Scientist: The target is a bacterial 2Fe-2S ferredoxin-type domain-containing protein.

Target sequence: MFKVVIDPQGLEARLLPGSCLTELEFELYGQESVSFGCKVGACGACVVEVVEGLANLGIKGCDEQRFLETLGYSRETFRLACQCHLNGAVRIRAVSSLHE

Starting minibinder: SEDEEENPNDRFIRRYVRRLRRHIRRAIRQGDREVLRQLEKVLRIFARKVRSRRLKRRIRRILRMIRRN

Folding the sequences together gives this model.
Amino acid sequence: MFKVVIDPQGLEARLLPGSCLTELEFELYGQESVSFGCKVGACGACVVEVVEGLANLGIKGCDEQRFLETLGYSRETFRLACQCHLNGAVRIRAVSSLHE
Amino acid sequence: SEDEEENPNDRFIRRYVRRLRRHIRRAIRQGDREVLRQLEKVLRIFARKVRSRRLKRRIRRILRMIRRN
Repeated sequence: MFKVVIDPQGLEARLLPGSCLTELEFELYGQESVSFGCKVGACGACVVEVVEGLANLGIKGCDEQRFLETLGYSRETFRLACQCHLNGAVRIRAVSSLHE
Repeated sequence: SEDEEENPNDRFIRRYVRRLRRHIRRAIRQGDREVLRQLEKVLRIFARKVRSRRLKRRIRRILRMIRRN
């Protein structure tokens, strides 16, 4: 089990190694943590900023990077949570909707 | 475009639009309005960023299809 911490609330979840972060939806059911929508990397509902453990979320592919850049999230620390697979402890922060 | 290499941003957006069509049709069929609303927001941003007028018109047609459903 690897720990996922969600700032600023400090919510904690534990997921099996290799789990997609979409599992947070179930582990934190009823709590506002990370929003998910399409789950195929086509919408911006699940954008997170990685505070710690970026290397533990798998590699950001070119399409994910281009998608995020086009939406205005160009830093390497931005990820689509639905495209992340957990391989170590991480700390993340949910980013506001596309039209904050 | 027709006589020179498409810029990388337009090429990416064209590929995104091509991939997206099946997901939009599925969401319409299933009445998944939240997914459609999220995709609409992305497409509006992408329509503003493309240089190709043809691709921009294609995105606008998709947006009209989403709004009708």

Colleague: All structures and outcomes here are computed predictions about the binding interface, not measurements.

Scientist: What does N9W, in the binder's first helix, do?

Colleague: It is predicted to impair binding. Asn9 only grazes the target's Thr70, and tryptophan brushes Arg66, Glu69 and Thr70 without settling against them. The large ring probably finds too little surface to bury itself against.

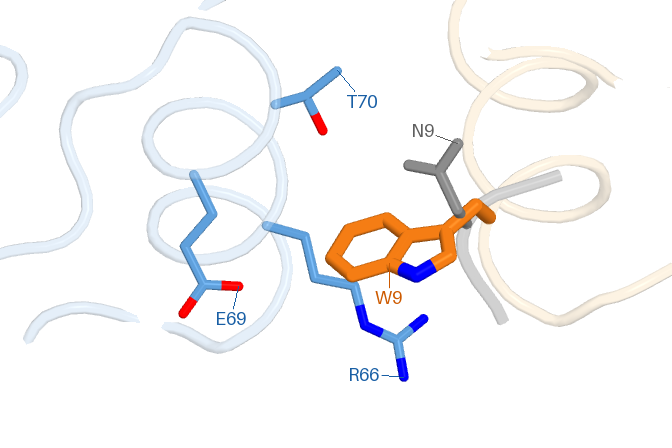
N9W near target Arg66, Glu69 and Thr70, with the old side chain gray, the new one orange and target residues blue. Dashes in these pictures mark polar contacts in a single prediction; the discussion ignores those that don't recur across predictions.

Scientist: How about N9F+R19V?

Colleague: This pair is also predicted to impair binding. Asn9 offers only that light touch and the binder's Arg19 has no consistent partner, yet with both replaced the binder cannot be placed reliably. The contacts don't explain why, and neither mutation can be singled out.

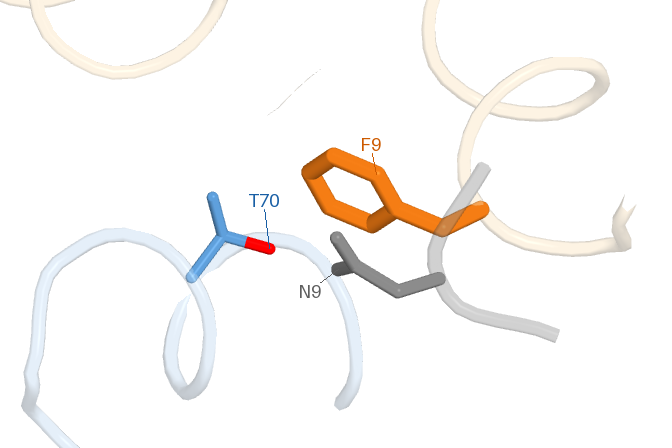
N9F beside target Thr70.

Scientist: What happens with V42F, in the second helix?

Colleague: Binding is predicted to be severely impaired. Val42 nestles against the target's Cys43, Phe67 and Leu71, a hydrophobic patch where a loop meets a helix. With phenylalanine there is no reliable bound arrangement, which suggests that the ring is too big for this space.

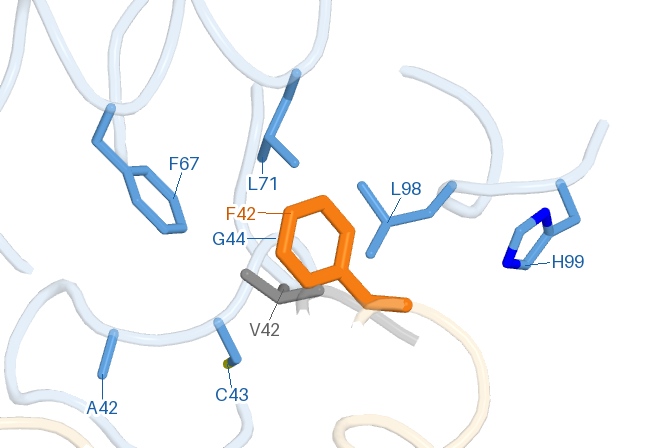
V42F laid onto the earlier design's pose, with target residues including Cys43, Phe67 and Leu71.

Scientist: And V35P?

Colleague: Proline is predicted to impair binding. The binder's Val35 rests on Gly37 and Cys38 in the target loop, whereas proline keeps only the Gly37 contact. Lacking a backbone NH, it may also unsettle the second helix.

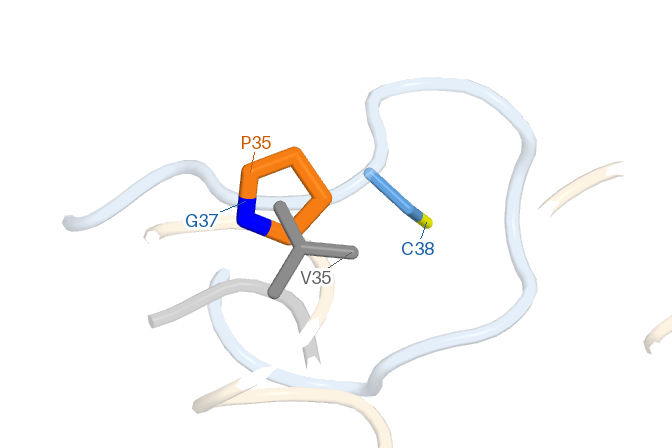
V35P beside target Gly37 and Cys38.

Scientist: What comes of E34K?

Colleague: It is predicted to improve binding greatly, and this design becomes the running best. Glu34 has no lasting contact with the target, but lysine hydrogen-bonds to the target's Ser35 and the backbone of Phe36. Its long side chain ends in a hydrogen-bond donor, which glutamate lacks, and that plausibly lets it engage the loop's oxygen atoms.

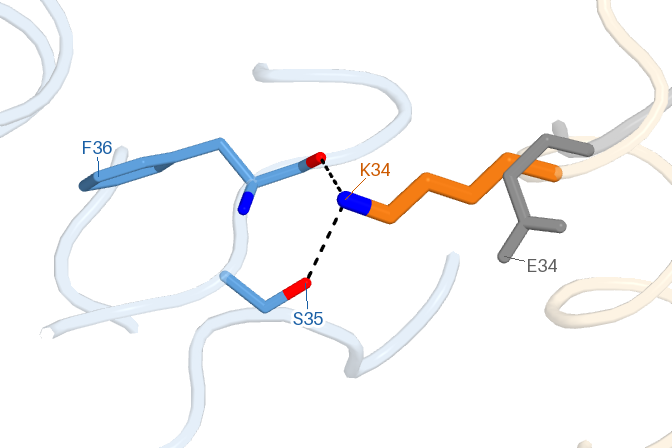
E34K with target Ser35 and Phe36.

Scientist: With Lys34 in the binder, what does L39F do?

Colleague: Predicted binding is essentially unchanged. Leu39 lies against the target's Ala42 and Cys43, and phenylalanine keeps both while reaching Cys38. The broader contact brings no clear benefit in this design, so leucine stays.

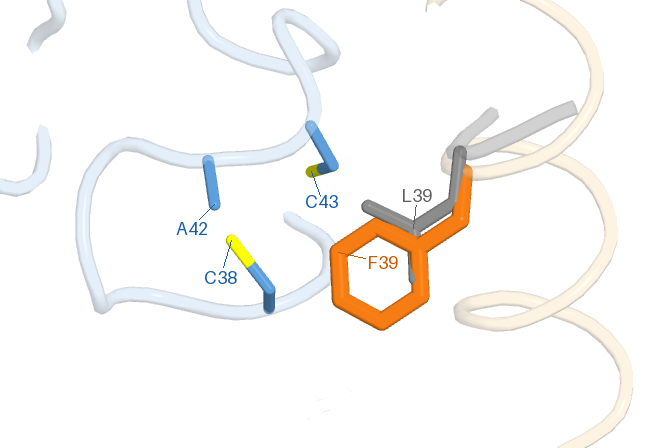
L39F with target Cys38, Ala42 and Cys43.

Scientist: How does V42T fare?

Colleague: The mutation is predicted to impair binding. Threonine, similar in size to valine, hydrogen-bonds to the backbone of the target's Cys43 and still meets Phe67, but loses valine's packing against Cys43 and Leu71. A hydroxyl seems a poor trade for a methyl group in this nonpolar spot.

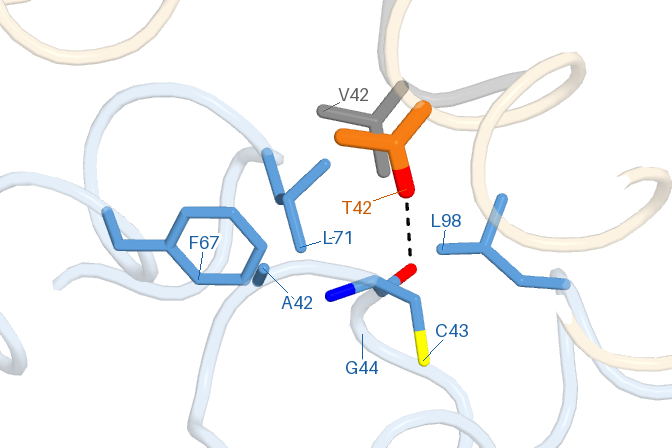
V42T among target residues including Cys43, Phe67 and Leu71.

Scientist: What about N9L+V35T?

Colleague: Together they are predicted to improve binding, and both join E34K in the running best. Where Asn9 skims the target's Arg66 and Thr70, leucine sits firmly against Thr70. The binder's Thr35 preserves valine's contacts with target Gly37 and Cys38 and adds a hydrogen bond to the Gly37 backbone. Meanwhile, binder Lys49 loses its hydrogen bond to the Thr70 backbone. The gain could come from either mutation or both.

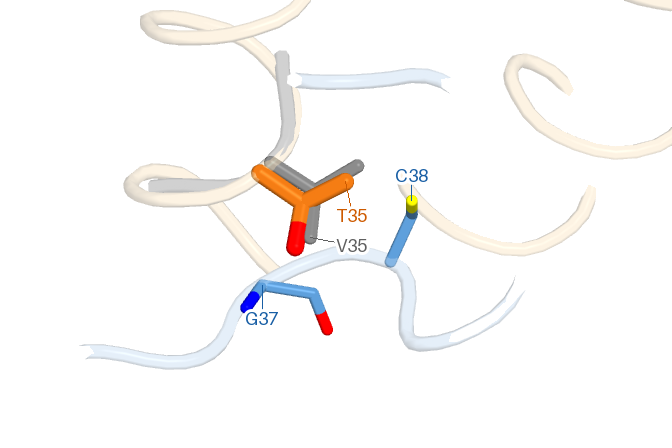
V35T beside target Gly37 and Cys38.

Scientist: What does V42L do to that design?

Colleague: It is predicted to impair binding sharply. Valine's fit against the target's Cys43, Phe67 and Leu71 gives way to a complex that cannot be modelled with confidence. Leucine is hydrophobic too, but longer and branched differently, so size and shape appear to matter as well.

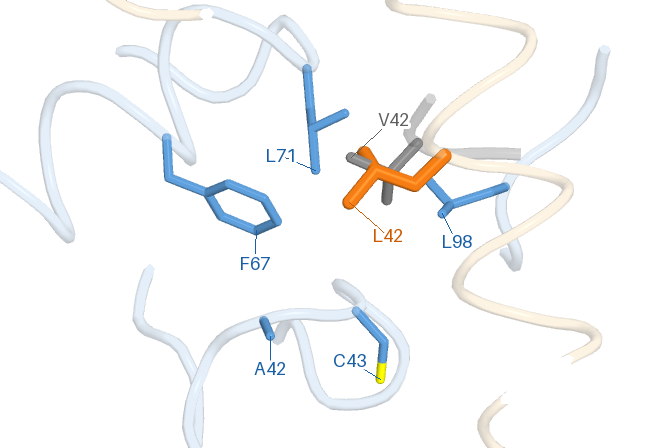
V42L with target Ala42, Cys43, Phe67, Leu71 and Leu98.

Scientist: And F12Y+T35S?

Colleague: That combination is predicted to impair binding. The binder's Phe12 leans on target Arg66 and Phe67, while tyrosine lies against Arg66 and Thr70 and hydrogen-bonds to the Phe67 backbone. At binder position 35, serine bonds to the backbones of target Gly37 and Cys38 but gives up threonine's packing against Gly37. The new hydrogen bonds may not repay the lost packing, though the two mutations' effects cannot be separated.

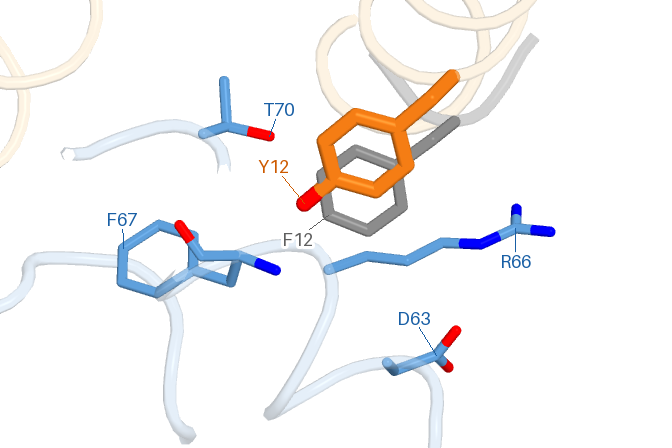
F12Y with target Asp63, Arg66, Phe67 and Thr70.

Scientist: What is the effect of Y16H?

Colleague: It is predicted to leave binding about the same. Like tyrosine, histidine hydrogen-bonds to the backbone of the target's Ala42 and contacts Ala42 and Phe67. Elsewhere, binder Leu20 gains contact with target Ala42, while binder Val42 loses target Leu71. Either ring seems able to do the job, and tyrosine stays.

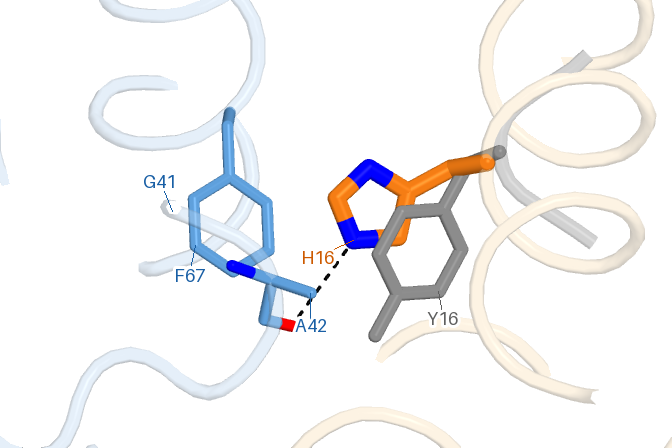
Y16H with target Gly41, Ala42 and Phe67.

Scientist: How does L39F do on the current running best?

Colleague: Here it is predicted to improve binding, and it is carried forward. As before, phenylalanine adds the target's Cys38 to leucine's contacts with Ala42 and Cys43. This time, a close approach between the positive charges of binder Arg15 and target Arg66 also disappears. That relief may contribute, and the differing outcomes suggest that the ring's value depends on the rest of the binder, which now carries N9L+V35T.

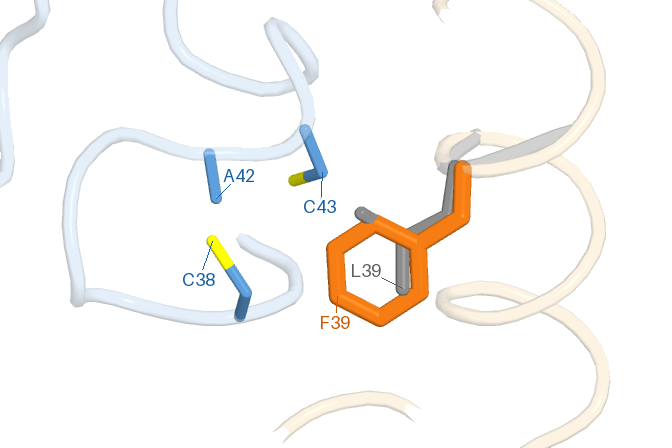
L39F beside target Cys38, Ala42 and Cys43.

Scientist: What about P8D?

Colleague: Predicted binding holds steady, so proline is retained. The binder's Pro8 hydrogen-bonds through its backbone to the target's Arg66, whereas aspartate makes only glancing contact with that arginine. Despite the opposite charges, no salt bridge appears.

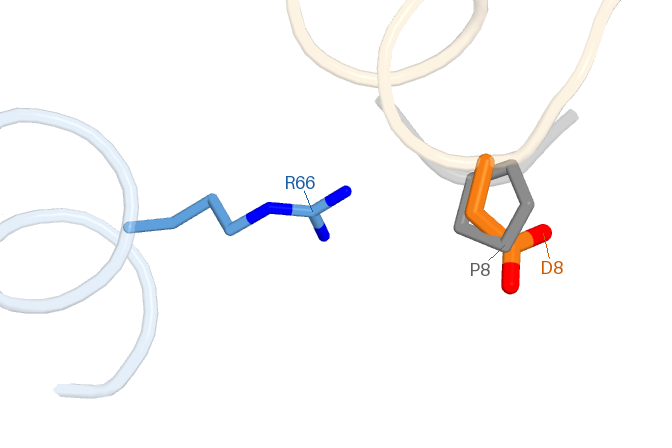
P8D near target Arg66.

Scientist: And V42T, now that the binder has Phe39?

Colleague: Again, threonine is predicted to impair binding. It keeps valine's contacts with the target's Phe67 and Leu71 and swaps packing against Cys43 for a hydrogen bond to its backbone. Binder Lys49 also regains its bond to the backbone of target Thr70. Since the Leu71 contact survives here, the cost of burying a polar group is a likelier explanation for both threonine results.

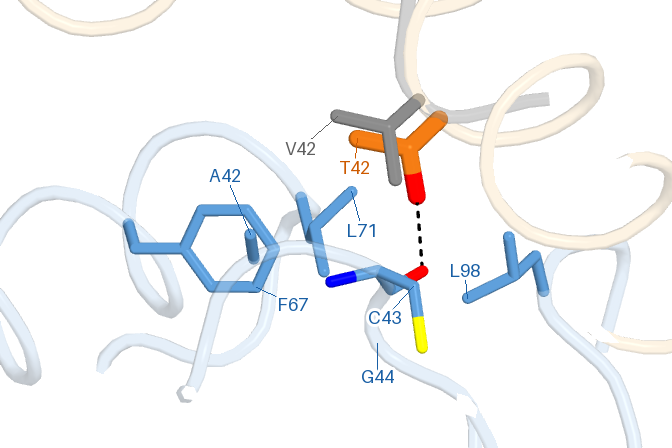
V42T with nearby target residues, including Cys43, Phe67 and Leu71.

Scientist: What does Y16H do in this background?

Colleague: No real change in binding is predicted, and the running best keeps tyrosine. Histidine reproduces the hydrogen bond to the target's Ala42 backbone and the contacts with Ala42 and Phe67. Binder Arg19 gains a hydrogen bond to the backbone of target Val40, and binder Leu20 meets Ala42. However, binder Val42 again parts from target Leu71, which may offset those gains.

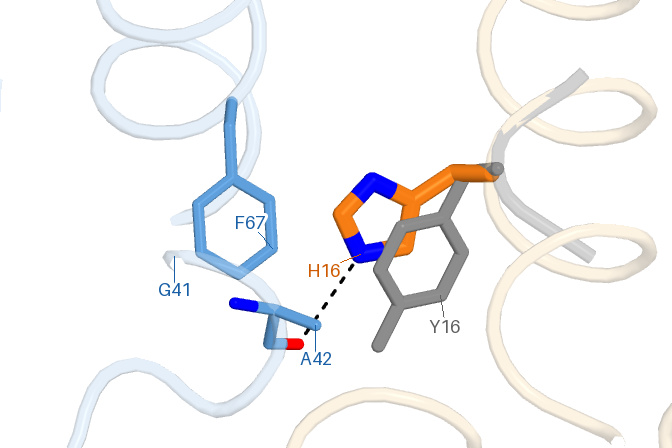
Y16H beside target Gly41, Ala42 and Phe67.

Scientist: How about R14L?

Colleague: It is predicted to make little difference to binding and is not kept. Neither arginine nor leucine holds a contact with the target from this first-helix position, which probably explains the indifference.

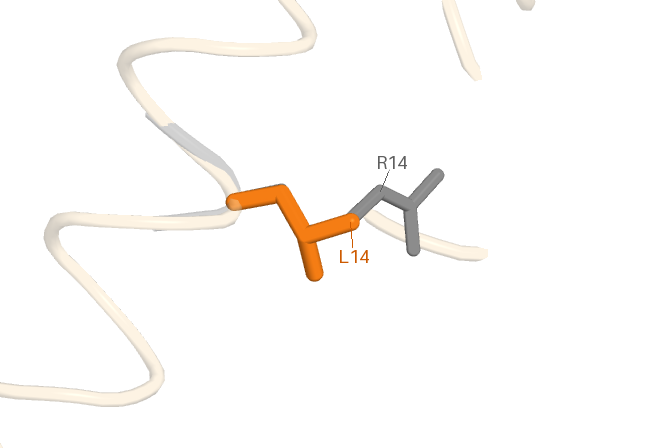
R14L, with no target residue close enough to be drawn.

Scientist: What happens with K41R+V42T?

Colleague: The pair is predicted to impair binding. The binder's Lys41 has no stable partner in the running best, and arginine only brushes target Leu98. Threonine again replaces packing against the target's Cys43 with a backbone hydrogen bond, while keeping Phe67 and Leu71. The outcome matches V42T alone, but arginine's own effect is not isolated.

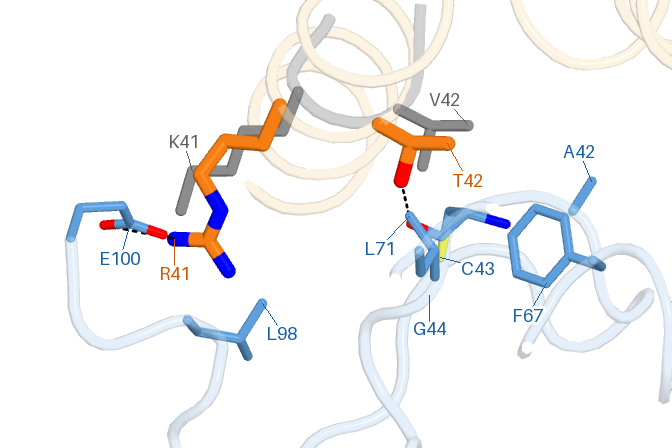
K41R+V42T with target residues including Cys43, Phe67, Leu71, Leu98 and Glu100.

Scientist: Which design is best overall?

Colleague: The one carrying N9L+E34K+V35T+L39F, which together are predicted to improve binding greatly over the start, with a confidently modelled interface.

Its sequence: SEDEEENPLDRFIRRYVRRLRRHIRRAIRQGDRKTLRQFEKVLRIFARKVRSRRLKRRIRRILRMIRRN

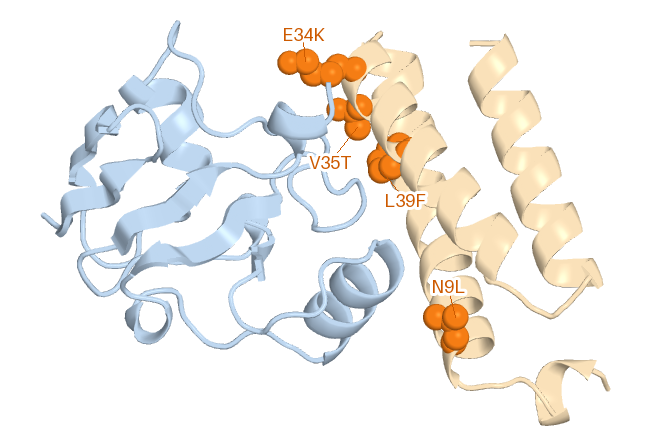
The whole final complex, with the target pale blue, the binder pale orange and side chains that differ from the start as orange spheres.

Scientist: So what does this target want from a binder?

Colleague: The predictions favor closely fitted hydrophobic contact with the target's Gly37 to Ala45 loop and with the helix bearing Phe67, Thr70 and Leu71. Binder Val42 bridges the two, and that position appears to need a small, nonpolar side chain. The binder's Leu9, Phe12, Ile45 and Phe46 cover the helix, while its His23, Thr35 and Phe39 lie along the loop. Leu9 and Thr35 are supported only as a pair, and Phe39 helps only once they are present.

Polar contacts surround this core. Binder Arg15 forms a salt bridge with target Asp63, binder Gln38 bonds to the backbone of target Cys43, and either tyrosine or histidine at binder position 16 bonds to the backbone of target Ala42. Lysine at binder position 34 gives the largest predicted gain, although its hydrogen bonds, like that of Thr35, are not evident in the final model, so the reason is uncertain.

The predictions argue against larger or polar side chains at binder position 42, proline at 35, and tryptophan or possibly any large ring at 9. They also discourage trading snug nonpolar packing for an extra hydrogen bond.